# Side-chain swaps in a nanobody against a thioesterase-like protein

The target is a fluoroacetyl-CoA-specific thioesterase-like domain-containing protein from Pseudonocardiaceae.

Target sequence: MVISTRTITYRVARHDSVRQISLSPEFHQHKPEVMASARLLAVCEWPCMDLLREDLQPHECSLGAWQSLTHQAPVPIGAQLEITAECTLRRGSYSEWQVEVRDEHELVGHAQLGFVTVVQTDVEQRLRTKQPTGR

Starting nanobody, numbered sequentially: EVQLVESGGGLVQTGDSLRLSCAASGSTFSIFLMAWFRQAPGKQRELVARVYSNGRAKYADFAKVRFTISRDTAKQTVYLQMSSLRPEDTAVYYCAVRRRNDDYWGQGTQVTVSS

Predicted starting complex, target first:
Amino acid sequence: MVISTRTITYRVARHDSVRQISLSPEFHQHKPEVMASARLLAVCEWPCMDLLREDLQPHECSLGAWQSLTHQAPVPIGAQLEITAECTLRRGSYSEWQVEVRDEHELVGHAQLGFVTVVQTDVEQRLRTKQPTGR
Amino acid sequence: EVQLVESGGGLVQTGDSLRLSCAASGSTFSIFLMAWFRQAPGKQRELVARVYSNGRAKYADFAKVRFTISRDTAKQTVYLQMSSLRPEDTAVYYCAVRRRNDDYWGQGTQVTVSS
Repeated sequence: MVISTRTITYRVARHDSVRQISLSPEFHQHKPEVMASARLLAVCEWPCMDLLREDLQPHECSLGAWQSLTHQAPVPIGAQLEITAECTLRRGSYSEWQVEVRDEHELVGHAQLGFVTVVQTDVEQRLRTKQPTGR
Repeated sequence: EVQLVESGGGLVQTGDSLRLSCAASGSTFSIFLMAWFRQAPGKQRELVARVYSNGRAKYADFAKVRFTISRDTAKQTVYLQMSSLRPEDTAVYYCAVRRRNDDYWGQGTQVTVSS
């Protein structure tokens, strides 16, 4: 039995900085210039989505269902990351994943992720029912 | 460029416990997971358990109750604690690691469980 994994690389860009988050002055006034945890999470999803795409039909897409991230080490802008993912469960349209992120020095973080496969037009239809009332 | 050395196999009786060990050496920094597989005579090699760098483990259904996998990251060593052994657990047990996109295998250690 072969354990299937996907490894990708990513260079941290300035737009990944926690200081680029506009939601609170705490982000841009009181934090060092490090990669934001929200961006680290997105990078963890990337290899999972790549593997899922190999099995998706043209009108299907994958969406995150739940995420558990541990961000263990700071990452500077310009750092080279390696992200390795394994699918640990597939059950119908649902899948679970284990992900690790390393820079050249250490384990930066790890994640467990749940994904669901959906028909893209079904999601678009549901979103239309949520459109704000224009005035 | 990863070398694996298993130990701890042998002949035991039904109901006994046994602890397998596997030490990894060489280029061990990016090891994603360490695992135990087994192969009984005439059967396909099957996953027993795997463990990630953070200590999280996943088990085959047959192993979940009676076997415990663990990892010592400082020693780059994986263990398989097997308890309540049965004759159907008789197999060659293989240590394996996934480093980046590459798999490395040990030579195997025989476990024989007599009635």

All structures and binding effects here are computed predictions, so experiments might show something different.

## Variant 1

Do the binder swaps S30L and Y52A weaken the interaction with the target?

Result: Yes, the predicted interaction weakens, and the starting sequence remains the best design so far. The binder's Tyr52, in CDR2, hydrogen-bonds to target Glu86 and lies against Glu86 and Gln98, while its Ser30, in CDR1, only grazes the target. The variant has no reliable pose. Losing the tyrosine is the likelier cause, though the swaps are not separated.

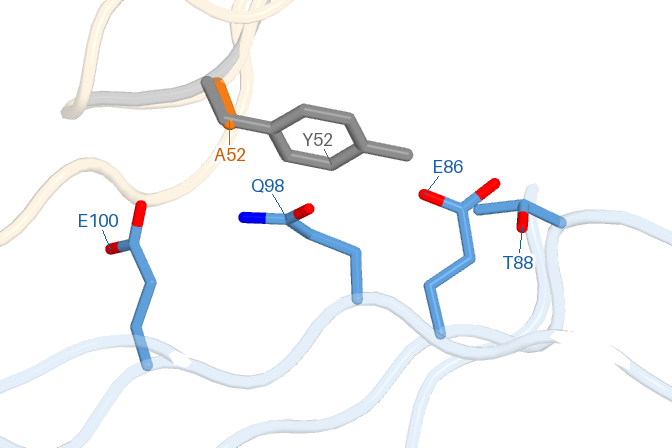
Y52A, overlaid on the earlier pose, with the old side chain gray, the new one orange, and target Glu86, Thr88, Gln98 and Glu100 blue. Throughout, dashed lines are the polar contacts of just the one model drawn; the text follows the consensus of the predictions, so the two can differ.

## Variant 2

In what direction, if any, would S30R move binding?

Result: Predicted binding stays about where it is, so Ser30 remains. The serine hardly reaches target Glu82 and Arg102, whereas arginine rests against Glu82 and forms a salt bridge with it. Binder Leu47 also meets target Ile3. The cost of ordering and desolvating a flexible arginine may cancel these gains.

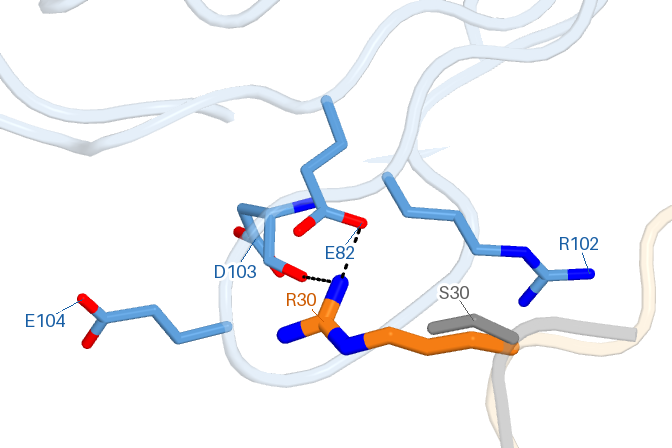
S30R with target Glu82, Arg102, Asp103 and Glu104.

## Variant 3

If the binder carried F29P, would its binding get stronger?

Result: No, it is predicted to weaken, and the swap is dropped. Phe29 in CDR1 leans on the target's loop residues His105 and Glu106. With proline, the binder cannot be placed confidently, perhaps because the aromatic surface is gone or because proline constrains the CDR1 backbone.

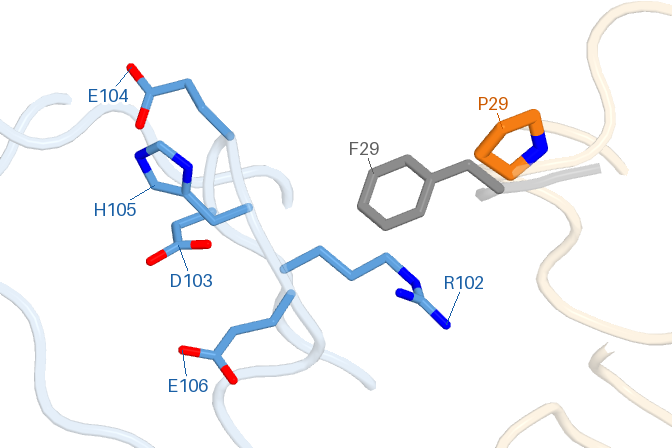
F29P with target Arg102, Asp103, Glu104, His105 and Glu106.

## Variant 4

Do Y52I and N54F cost us anything in binding?

Result: Yes, modelled binding drops, and neither is kept. Binder Tyr52 and Asn54 hydrogen-bond to target Glu86 and His110, respectively. Neither new side chain can make those bonds, and no dependable pose emerges. This stretch of CDR2 may need polar groups to match the target's polar strands.

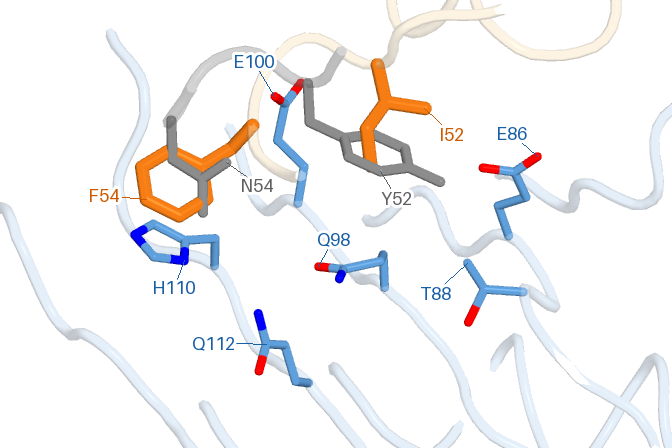
Y52I and N54F with target Glu86, Thr88, Gln98, Glu100, His110 and Gln112.

## Variant 5

Does I31S weaken the interaction?

Result: Yes, the computed interaction is weaker, so Ile31 stays. This CDR1 residue only brushes target Glu100 and Arg102, yet serine leaves the pose uncertain. The contacts do not explain the loss; isoleucine may help shape its own loop.

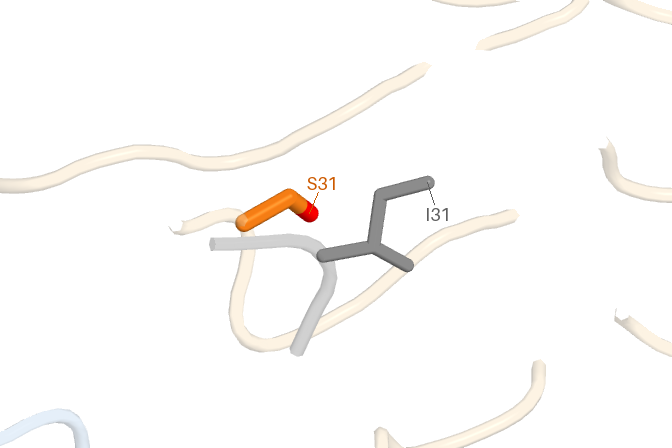
I31S, with no target residue near enough to draw.

## Variant 6

Which way, if any, would F32N move binding?

Result: Downward, in the prediction, and the swap is discarded. Phe32 in CDR1 spreads across the target's Thr5, Thr84, Glu86 and Glu100. Asparagine yields no trustworthy pose, and is probably too small and polar to cover the carbon-rich parts of those residues.

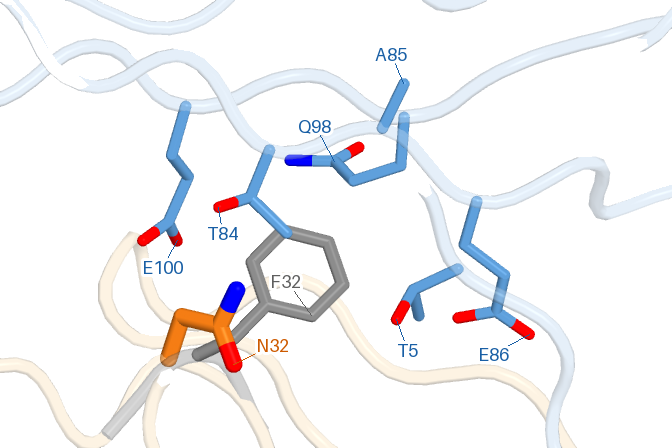
F32N, overlaid on the earlier pose, with target Thr5, Thr84, Ala85, Glu86, Gln98 and Glu100.

## Variant 7

If the binder carried D103Q, would it bind more strongly?

Result: Yes, stronger binding is predicted, making this the best design so far. Asp103 in CDR3 scarcely meets target Val2. Glutamine rests against Val2 and hydrogen-bonds to the target backbone at Met1 and Ile3, plausibly because it is longer and its amide can donate hydrogen bonds.

Elsewhere, binder Phe29 and Phe32 gain contact with target Arg102 and Gln98, respectively, and the backbone of binder Arg100 bonds to target Thr5. Binder Tyr52 loses its packing against target Glu86 but keeps the hydrogen bond.

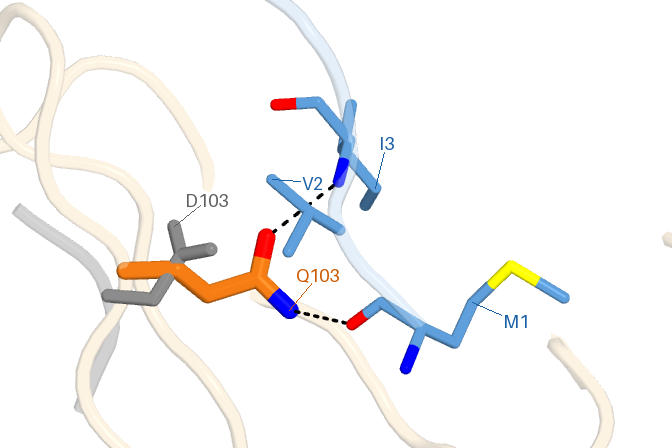
D103Q with target Met1, Val2 and Ile3.

## Variant 8

Does adding R98N cost any binding?

Result: No, predicted binding improves, and R98N joins D103Q in the best design so far. At this CDR3 position, both arginine and asparagine touch target Ile3 and Thr5, hydrogen-bonding to Thr5 and the Ile3 backbone. The smaller residue may let the surfaces settle closer: binder Phe32 now reaches target Val99, and binder Arg50 reaches target Ile3. Binder Gln103 does lose its bond to target Met1.

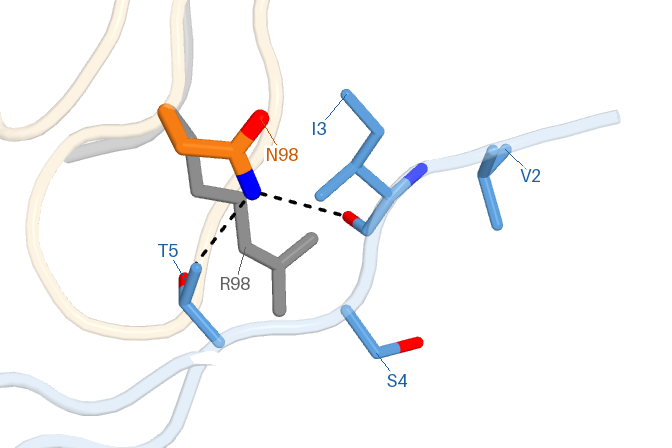
R98N with target Val2, Ile3, Ser4 and Thr5.

## Variant 9

Does N98D weaken the interaction?

Result: Yes, the modelled interaction is far weaker, so Asn98 stays. Aspartate keeps the contacts with target Thr5 but loses both the packing and the backbone bond at Ile3. Unlike arginine and asparagine, it has no side-chain donor, which that backbone probably requires. Binder Phe32 also loses target Gln98 and Val99, and binder Arg50 loses Ile3. New packing between binder Arg100 and target Glu82 does not compensate.

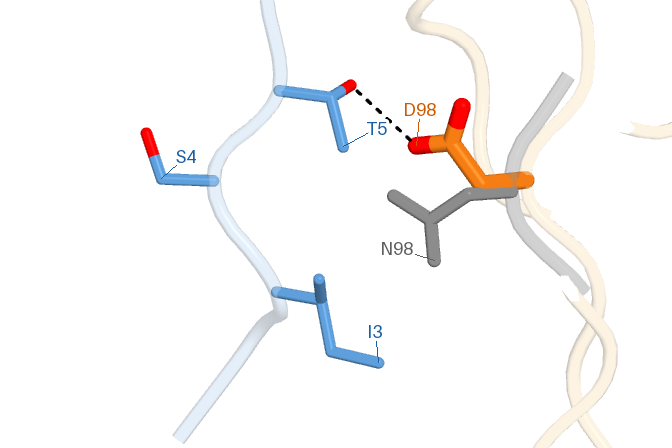
N98D with target Ile3, Ser4 and Thr5.

## Variant 10

In what direction, if any, would L33G and N98I move binding?

Result: Sharply downward, as computed, and both are rejected. Binder Leu33 and Asn98 each contact target Ile3. Glycine removes a hydrophobic side chain, and isoleucine cannot reproduce asparagine's hydrogen bonds. Either could explain why the variant finds no convincing pose.

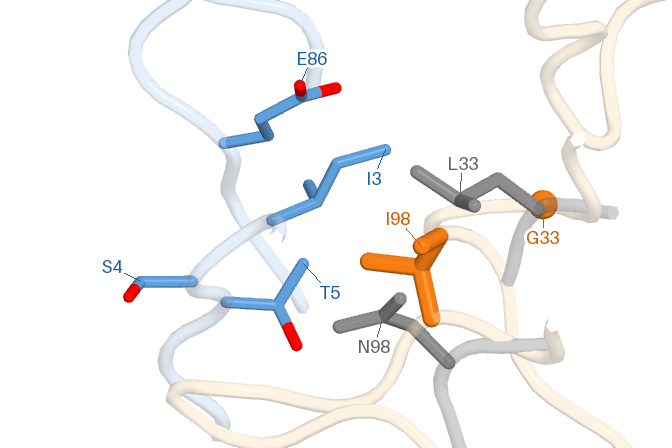
L33G and N98I, overlaid on the earlier pose, with target Ile3, Ser4, Thr5 and Glu86.

## Variant 11

With F32M and N101D, would binding get stronger?

Result: Yes, it is expected to strengthen, and both enter the best design so far. Binder Met32 keeps phenylalanine's contacts with target Thr84, Gln98, Val99 and Glu100, gives up Thr5 and Glu86, and adds Ala85. In CDR3, Asp101 retains asparagine's bond to the backbone of target Thr7 and adds one to its side chain. The backbone of binder Ile31 also bonds to target Arg102. A flexible hydrophobic side chain, a better hydrogen-bond acceptor, or both could account for the gain.

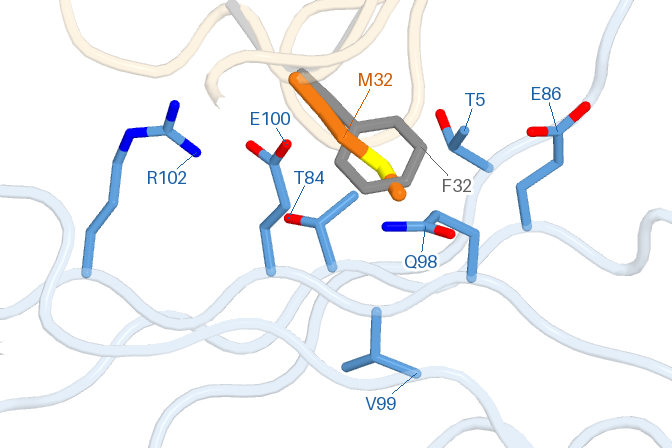
F32M with target Thr5, Thr84, Glu86, Gln98, Val99, Glu100 and Arg102.

## Variant 12

Does Y52Q cost us anything in binding?

Result: Yes, the predicted loss is large, so Tyr52 stays. Tyrosine hydrogen-bonds to target Glu86 while lying against Gln98. Glutamine is also polar, yet gives no reliable pose, suggesting that the ring's reach and flat surface matter. This fits the earlier losses in variants carrying alanine or isoleucine here.

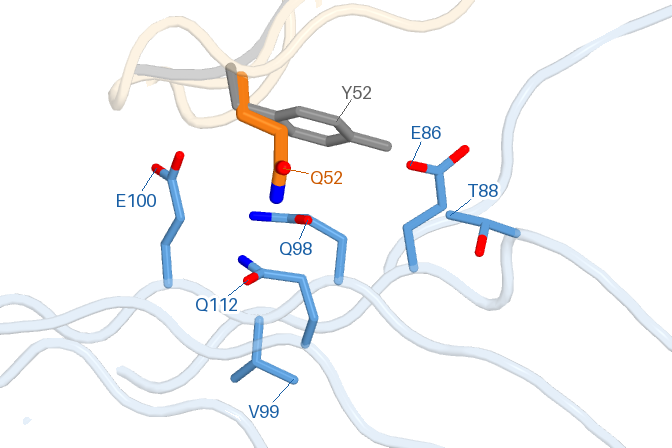
Y52Q, overlaid on the earlier pose, with target Glu86, Thr88, Gln98, Val99, Glu100 and Gln112.

## Variant 13

Do S53L and Q103D weaken the interaction?

Result: Yes, it is predicted to weaken greatly, and neither is kept. Binder Ser53 hydrogen-bonds to target Glu100 and Arg102, with a further bond from its backbone to Glu100. Leucine lacks the hydroxyl and may crowd this spot. Q103D removes the amide that bonds to target Ile3, undoing an earlier gain. The new pose is uncertain, and each swap's share is unknown.

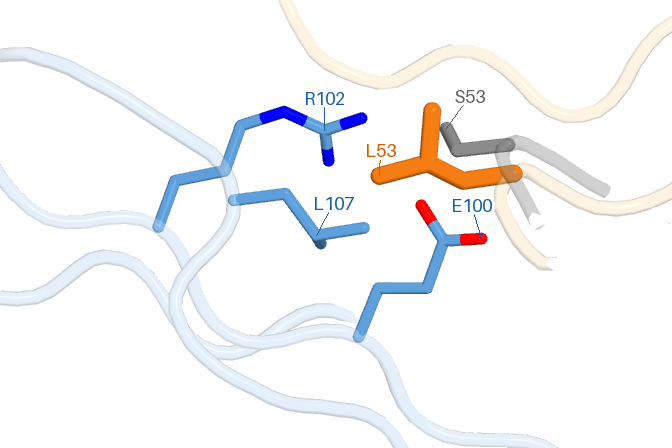
S53L, overlaid on the earlier pose, with target Glu100, Arg102 and Leu107.

## Variant 14

Which way, if any, would A35L and R56Q move binding?

Result: Modelled binding moves downward, so both are dropped. Binder Leu35 presses on target Ile3, which alanine only skims. In CDR2, Gln56 trades arginine's packing against target Gln112 for hydrogen bonds to Gln98 and Gln112. However, binder Met32, Leu33 and Phe37 lose contact with target Ala85, Ile3 and Met1, respectively. The added leucine may displace its neighbours, though R56Q could also contribute.

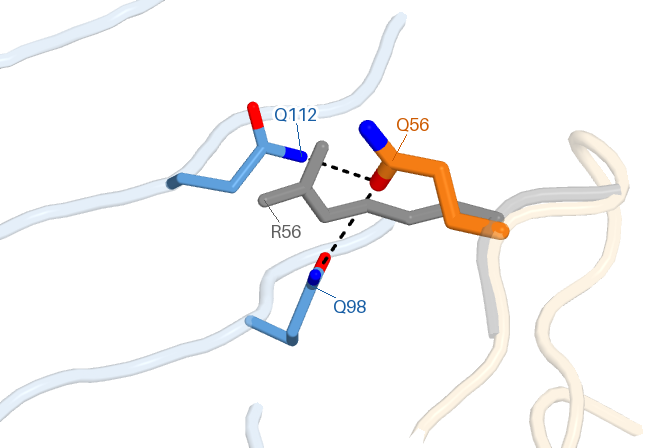
R56Q with target Gln98 and Gln112.

## Variant 15

If the binder carried I31L and S53G, would its binding get stronger?

Result: No, much weaker binding is predicted, and neither is carried forward. Glycine removes the Ser53 hydroxyl that bonds to target Glu100 and Arg102, while leucine might disturb the backbone bond from binder Ile31 to that same arginine. Without a dependable pose, both explanations remain open.

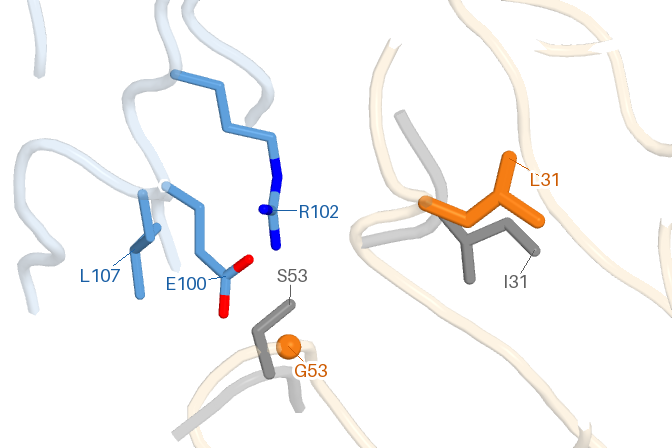
I31L and S53G with target Glu100, Arg102 and Leu107.

## What does this target want from a binder?

The best design overall is variant 11, carrying F32M, R98N, N101D and D103Q. It is predicted to bind far better than the start, with a confidently modelled interface.

Final sequence: EVQLVESGGGLVQTGDSLRLSCAASGSTFSIMLMAWFRQAPGKQRELVARVYSNGRAKYADFAKVRFTISRDTAKQTVYLQMSSLRPEDTAVYYCAVNRRDDQYWGQGTQVTVSS

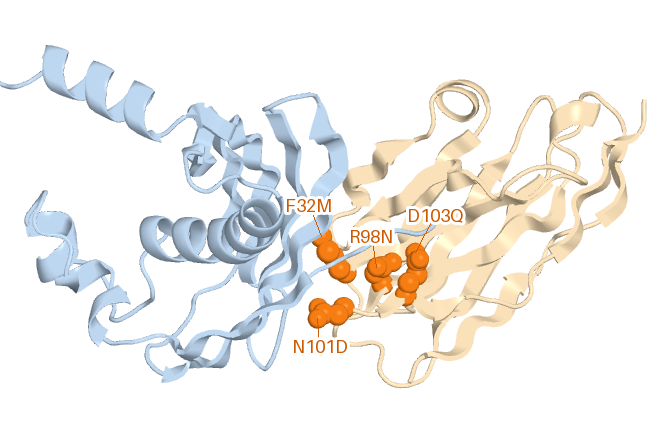
The final complex, with the target pale blue, the binder pale orange and the side chains that differ from the start as orange spheres.

Along the target's N-terminal stretch, the predictions favor CDR3 amides that can bond to the Ile3 backbone, namely Asn98 and Gln103. Binder Leu33, Phe37 and Leu47 supply hydrophobic contact with that isoleucine. Binder Asp101, bonding to target Thr7, is favored in combination with Met32.

Across the target's strands, they favor a sizeable hydrophobic residue at binder position 32, Tyr52 for both its ring and its hydroxyl, and probably small polar residues at 53 and 54, though these change only in paired swaps. Binder Phe29 covers the target loop at His105, and binder Ile31 fares better than serine despite little contact. Binder Arg50 and Arg100 form salt bridges with target Glu86 and Glu82, whose value is untested.

The predictions disfavor aspartate at binder position 98 or 103, asparagine at 32, proline at 29 and every tested variant lacking Tyr52. New contacts alone do not assure a predicted gain, particularly when established packing is lost along the way.